# Editing a nanobody against a Kineococcus oxidase-like protein

The surface covered by this nanobody combined a proline-rich loop near the target's N terminus, a strand bearing hydrophobic side chains, and nearby loops carrying an arginine and a glutamate. It belonged to a pyridoxamine 5'-phosphate oxidase-like protein from Kineococcus.

Target sequence: MAVDDDGRPAGTPPEPPSEELLEFLLAALAQATDCVVPRRGLPLPFAVLEQPDGRHLHRFAGEMVRAQETARGWIREQPDVRMACVAWDGYLTLEGVRTDAVFVDGCDDGDGDGYVFVQRYVPAEGSRGPMVALGRPGLVRRSERLFDR

Starting nanobody: QVKLEESGGGLVQAGGSLRLSCAASERLSDFYVVAWFRQAPGAEREFVAVIDWYDGETYYADSVKGRFTISRDNAKVTVYLQMNNLKREDTAVYFCAVIRYGLPTRDPSLYEYWGQGTQVTVSS

In silico complex, binder last:
């Protein structure tokens, strides 16, 4: 691995998502969080598209893994997509600790990769029913593009 | 755009201590995650420690657990790496790095901004 002139790690620093894509993904993640906080059980997964006429949300029925596959296939068929994401309910292992989390995976119509953001959630202390967000939402990995232009 | 600056490196004998500091041109509290990485000559960059700025949670590489402590000073908007019982294997350039909207991670490819690095050399 090469290092630049100042001894810094080699290569271009990874670009964060654009401000527009970040807003899009965080808005979708907030919507996904509402599906599980304070009460788990609202329908996931869903997809969100940004197209010239606005933002559109579509929910997918069925078992979580297969419904996600359906959502991803459906996104690839949509016209004039500027940004798209899929949201789902799953688990995140952070430093060996497995926690419930909602995920958003999305990209824009540029040439770059997608991004995966998460919001962990747990039962409230002293309560059996209500769920609460654990910590703040955040980027956890890059992903493959959801669609071609 | 965001500039990070490390300080506190230098030459120290094995068994000694150093404290590194990381400051930013913006407030470090605007970043969810601040981490230290290091790179020895001829080696890949390796994770050292990370702090979630908001809740104070910390994680460490196994090689430094019990010897290094990452901490923050909310009033000074600064992150520190206290390094105790230093070993020759700790000789490296140390970098601080940040993610604005991320979770703590050991994966350097997710860090958005990096400092220039500060040299730590452990002799004997």
């Amino acid at each position: 691995m090469a290092v630049d002139d100042d001894g810094r790690p080699a290569g271009t620093p990874p670009e964060p998502p654009s401000e527009e894509l970040l807003e899009f993904l965080l808005a979708a993640l907030a919507q996904a969080t509402d599906c599980v906080v304070p009460r788990r059980g609202l329908p996931l997964p869903f997809a969100v598209l940004e197209q010239p006429d606005g933002r559109h949300l579509h929910r997918f029925a069925g078992e979580m893994v297969r419904a996600q596959e359906t959502a991803r296939g459906w996104i690839r068929e949509q016209p004039d997509v500027r940004m798209a994401c899929v949201a789902w309910d799953g688990y995140l292992t952070l430093e060996g600790v497995r926690t419930d989390a909602v995920f958003v995976d999305g990209c824009d119509d540029g040439d770059g990769d997608g991004y995966v953001f998460v919001q962990r959630y747990v039962p409230a202390e002293g309560s059996r029913g209500p769920m609460v967000a654990l910590g703040r939402p955040g980027l956890v990995r890059r992903s493959e593009r959801l669609f071609d232009r | 755009q965001v500039k990070l600056e490390e300080s506190g490196g230098g030459l120290v004998q094995a068994g000694g201590s150093l404290r590194l500091s990381c400051a930013a041109s913006e407030r470090l509290s605007d970043f969810y995650v601040v981490a230290w990485f290091r790179q020895a000559p001829g080696a890949e960059r390796e994770f050292v420690a990370v702090i979630d700025w908001y809740d104070g949670e910390t994680y460490y590489a196994d090689s430094v657990k019990g010897r290094f402590t990452i901490s923050r000073d909310n009033a000074k908007v600064t992150v520190y790496l206290q390094m105790n019982n230093l070993k020759r294997e700790d000789t490296a350039v140390y970098f601080c790095a940040v993610i604005r909207y991320g979770l703590p991670t050991r994966d350097p490819s997710l860090y958005e901004y990096w400092g220039q690095g500060t040299q730590v050399t452990v002799s004997s």

Numbering runs sequentially along each chain. At the start, Y101 and L103 in the binder's CDR3 loop made backbone hydrogen bonds with target L139, while binder R106 formed a salt bridge with target E95. All structures and binding changes here came from computer predictions, not laboratory measurements. Each variant was built on the best design so far, called the reference, and compared with it.

1. Y59R, in CDR2, made predicted affinity fall sharply. The tyrosine had rested against target E95. An arginine might have paired with that glutamate, but the variant could not be placed reliably on the target, so the starting design remained the reference.

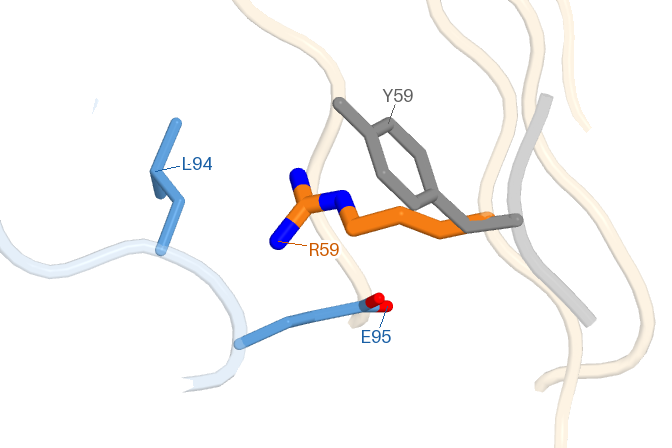
Y59R near target L94 and E95, with the old side chain in gray, the new one in orange and target residues in blue. These views use one predicted model apiece and draw its polar contacts as dashes; the discussion ignores those that don't recur across predictions.

2. Y54D/L110Y was predicted to impair binding severely. In CDR2, Y54 had lain against target R136, while L110 in CDR3 had covered target L139, V140 and R141. No dependable complex emerged. Losing one ring or crowding the strand with another could each have been responsible.

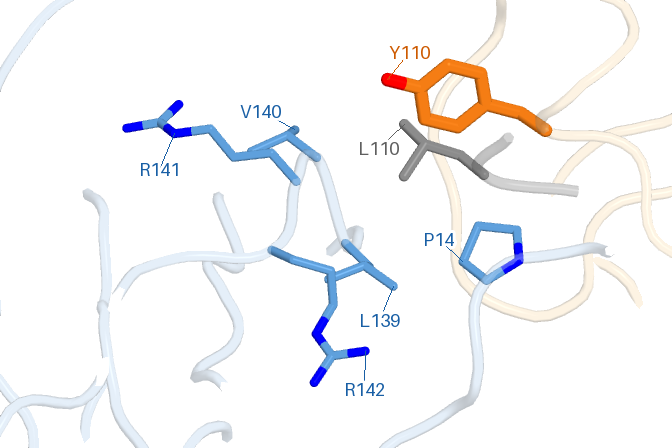
L110Y with target P14 and L139 through R142.

3. With E112N, in CDR3, predicted affinity rose. The asparagine kept the glutamate's contact with target P16 and added a hydrogen bond to the backbone of target P14, plausibly because an amide can donate such a bond and a carboxylate cannot. Around target R136, binder D30 gained a backbone hydrogen bond, F31 a packing contact and D52 a salt bridge, while Y32 lost its packing. This variant became the reference.

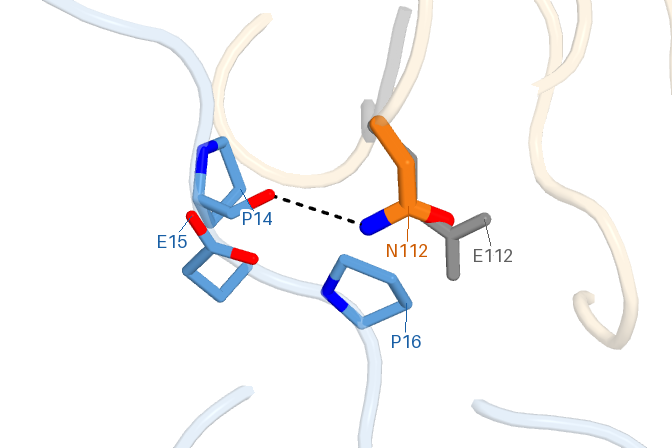
E112N beside target P14, E15 and P16.

4. F31Y/N112F was predicted to improve binding. In CDR1, either ring at position 31 lay against target R136. Binder F112 gave up the hydrogen bond but spread across target P14, E15, P16 and L139, a reasonable setting for an aromatic ring, since prolines offer flat, nonpolar faces. The nanobody shifted, and its L110 gained packing with target V140 and R142. Both edits were carried forward.

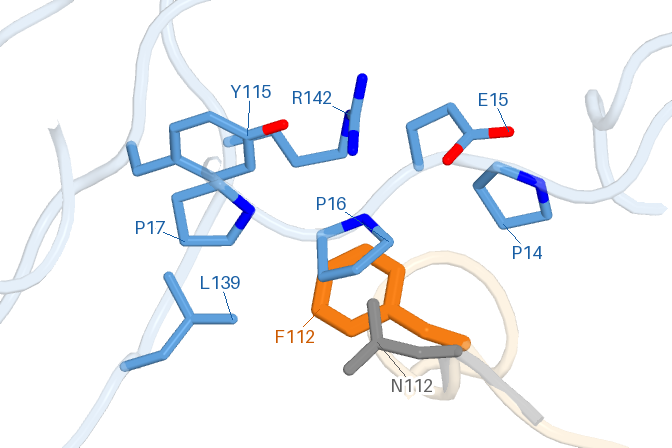
N112F among target P14, E15, P16 and L139.

5. Predicted affinity fell with Y32L/Y54W. Binder Y32, in CDR1, had only grazed target R136, and leucine found no lasting partner. At binder position 54, tryptophan retained target R136 but lost the tyrosine's contact with G135. Either edit may have loosened the fit around this loop, and neither was kept.

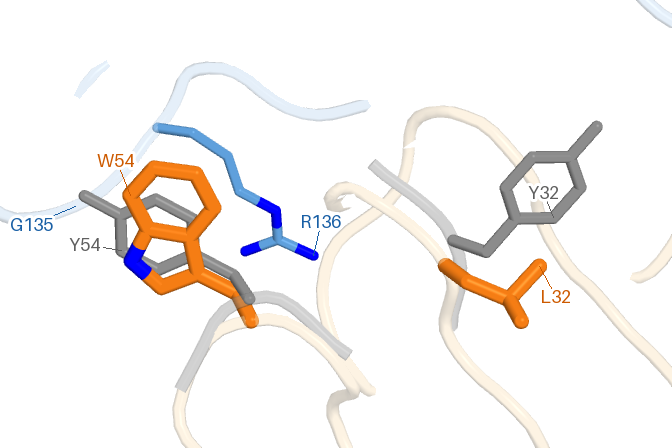
Y54W and Y32L near target G135 and R136.

6. Y59R/Y111V brought a steep fall in predicted affinity. Binder Y59 had contacted target E95, whereas Y111 in CDR3 had no consistent target contact. The nanobody's placement was again unreliable. Y59R was the natural suspect after variant 1, although Y111V may have contributed.

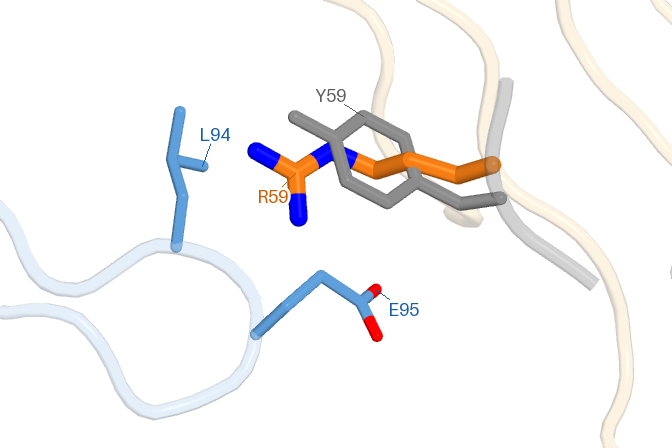
Y59R beside target L94 and E95.

7. F112N was predicted to impair binding. Asparagine recovered its hydrogen bond to target P14 and still touched P16, but the ring's broader coverage was gone. The nanobody moved, bringing its framework residues R45 and F95 onto target P9 and its W114 onto target P13. In this background phenylalanine was preferred, probably for its packing, and it stayed in the reference.

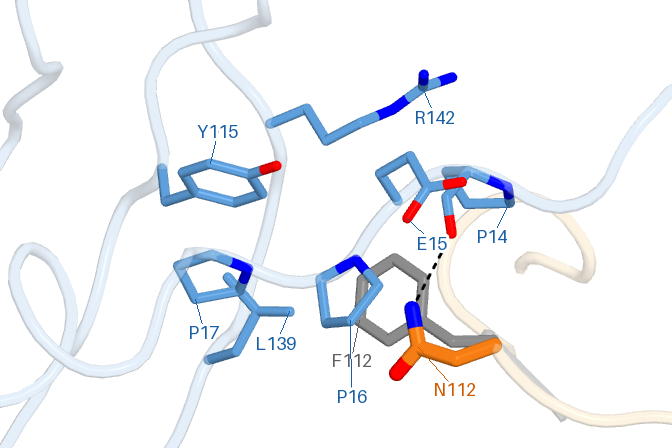
F112N with target P14 through P17 and L139.

8. Under Y54N/L103S, predicted affinity fell a long way. Binder N54 still reached target R136 but no longer G135. In CDR3, S103 preserved the backbone hydrogen bond with target L139 while losing the leucine's packing against target G138 and V140. Smaller, polar side chains probably buried less surface, though the cost could not be divided between them.

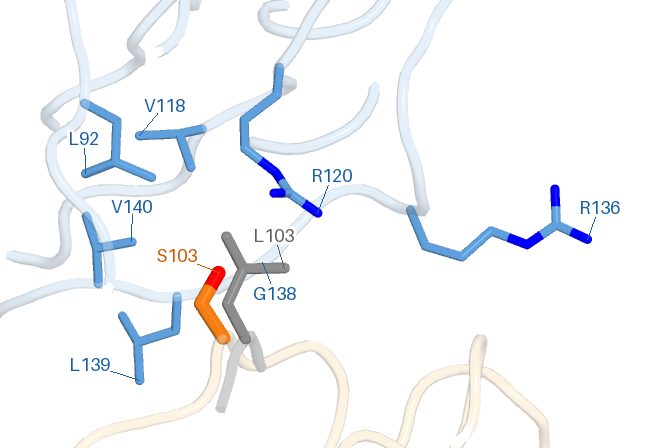
L103S facing target V118, G138, L139 and V140.

9. D52W, in CDR2, left predicted affinity about level. The salt bridge with target R136 gave way to packing against G135 and R136. As the nanobody shifted, its D30 took up a salt bridge with that arginine, while its G102 lost a backbone hydrogen bond to it. Binder Y31 and F112 also reached target P137 and P17, respectively. Gains and losses apparently cancelled, and the reference kept D52.

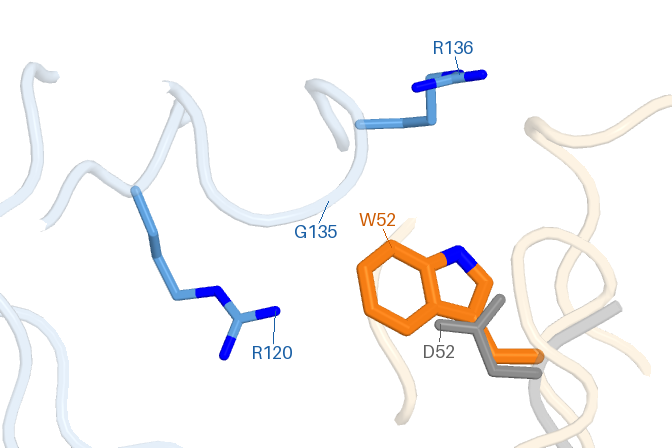
D52W near target R120, G135 and R136.

10. Y54I/F112R was predicted to impair binding greatly. Binder I54 kept target R136 but lost G135. In a shifted complex, binder R112 formed a salt bridge with target E15 and touched P16, without the ring's packing on P14 and L139. The new charge pair seemingly could not repay the combined losses.

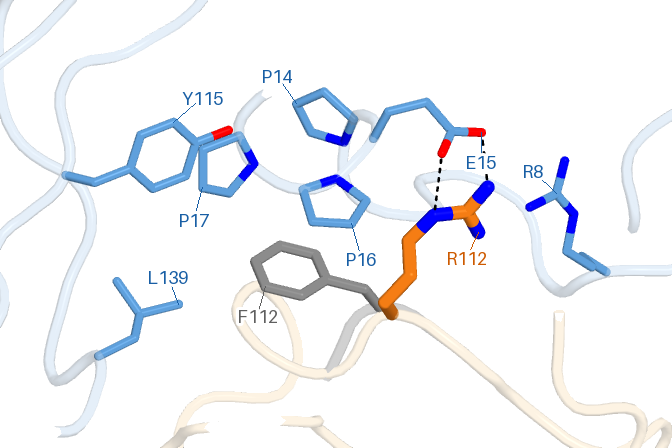
F112R among target P14, E15, P16 and L139.

11. A large fall in predicted affinity followed L110A. The leucine had covered target L139 through R142, a stretch that alanine could only skim. The nanobody repositioned and gained contacts through T105, S109 and F112, but its Y54 left target G135 and its R100 lost a salt bridge with target E19. This single edit suggested that leucine's nonpolar bulk helped seat CDR3 on the strand.

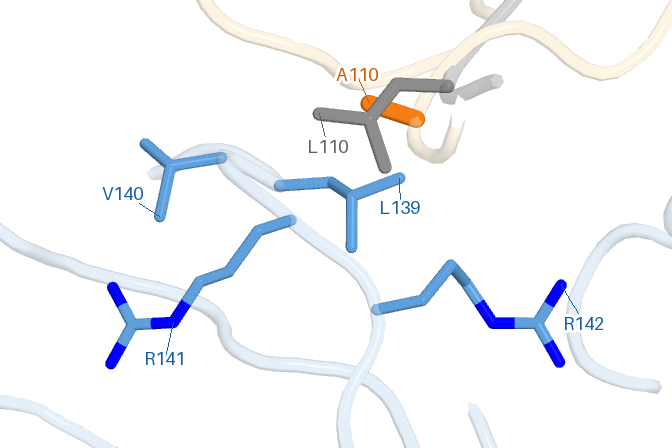
L110A against target L139, V140, R141 and R142.

12. With Y59H/Y113K, predicted affinity fell heavily. Histidine preserved the contact with target E95, while lysine in CDR3 lost only a faint touch on target P16. Binder R45 and S109 even gained contacts. These modest changes did not explain so large a decline.

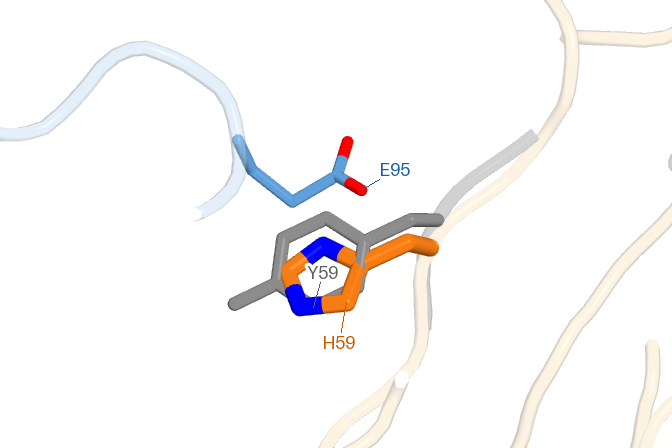
Y59H next to target E95.

13. Y111W was predicted to impair binding substantially. The tyrosine had no stable partner on the target, and tryptophan merely brushed target P14, so the contacts offered little explanation. The larger ring may have disturbed the shape of CDR3 itself.

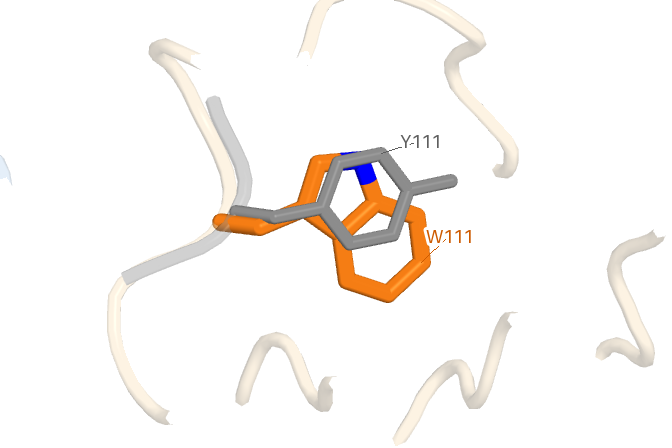
Y111W, with no target residue near enough to draw.

14. Y32F made little difference to predicted binding. Both rings only grazed target R136, suggesting that the hydroxyl contributed little. Binder R45 picked up a contact with target P9, but the reference remained variant 4.

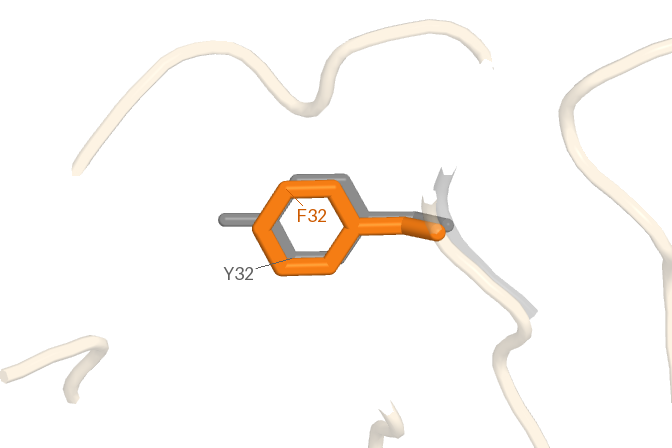
Y32F, with no target residue within drawing range.

15. L103F/S109D, both in CDR3, sent predicted affinity far down. Binder F103 reached target L94, V118 and P137 as well as G138 and V140, but lost the backbone hydrogen bond with L139. Binder S109 had lightly touched target R8, P14 and R142, and aspartate grazed only P14. The ring may have pried the backbones apart, although the added charge could also have mattered.

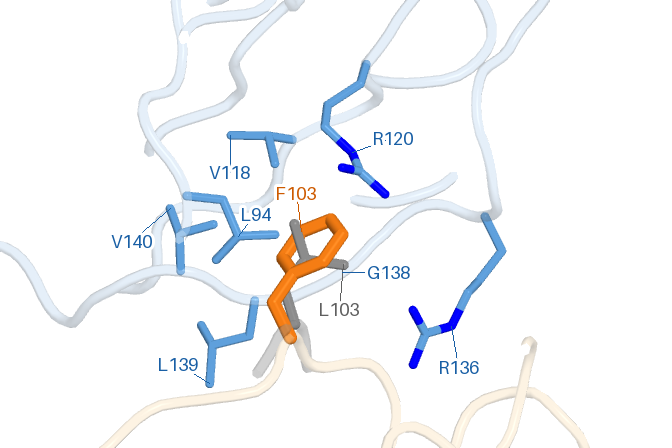
L103F among target L94, V118, G138, L139 and V140.

16. I99L/F112N was predicted to improve binding. At CDR3 position 99, either side chain only skimmed target L139, and N112 again traded broad packing for a hydrogen bond to target P14 and contact with P16. The complex shifted, bringing binder R100 onto target P16 and binder Y101 onto target P16 and P17. Meanwhile, R100 lost its salt bridge with target E19, and binder L110 its packing on target V140. Since F112N alone had lowered predicted affinity in variant 7, I99L made the difference, perhaps by reshaping the loop. Both edits entered the reference.

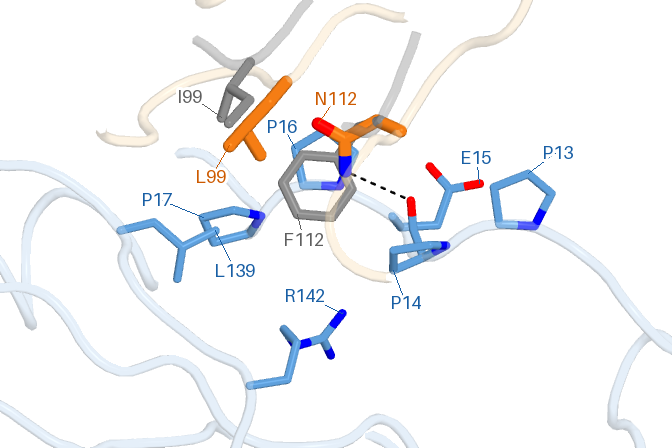
F112N and I99L near target P13 through P17 and L139.

17. Predicted affinity held steady with Y111F. Both rings made only glancing contact with target P13 and P14. Together with variant 13, on an earlier reference, this suggested that ring size mattered more than the hydroxyl. The edit was not kept.

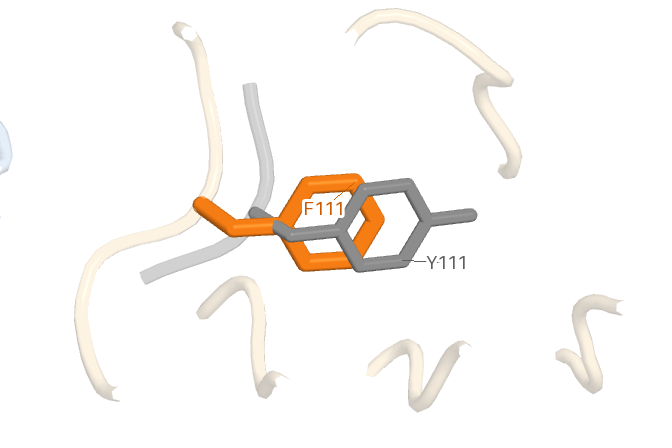
Y111F, with no target residue close enough to show.

The best design overall was variant 16, which carried F31Y/I99L/E112N and was predicted to bind far better than the starting nanobody.

Final sequence: QVKLEESGGGLVQAGGSLRLSCAASERLSDYYVVAWFRQAPGAEREFVAVIDWYDGETYYADSVKGRFTISRDNAKVTVYLQMNNLKREDTAVYFCAVLRYGLPTRDPSLYNYWGQGTQVTVSS

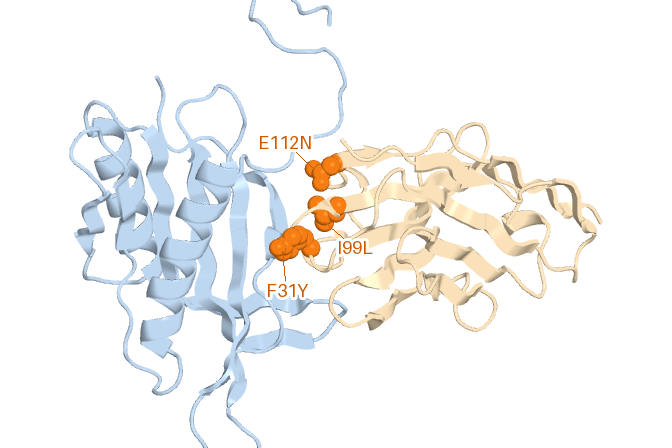
The whole final complex, with the target in pale blue, the binder in pale orange and side chains that differ from the start as orange spheres.

For this target, the predictions favored a CDR3 paired backbone to backbone with target L139 through binder Y101 and L103, with leucines at 103 and 110 covering the strand. Binder R100, Y101, N112, Y113 and W114 lined the proline-rich loop. Position 112 depended on its surroundings: asparagine beat glutamate, phenylalanine beat asparagine alongside I99, and asparagine with L99 did best. Around this core, binder D52, Y54 and the G102 backbone held target R136, while binder Y59 and R106 held target E95.

The predictions argued against arginine at binder position 59, alanine at 110 and tryptophan at 111. They also favored keeping Y54 and L103, though those were changed only alongside other edits. Extra contacts or a new salt bridge were no guarantee of higher predicted affinity, especially when existing packing or backbone pairing was lost.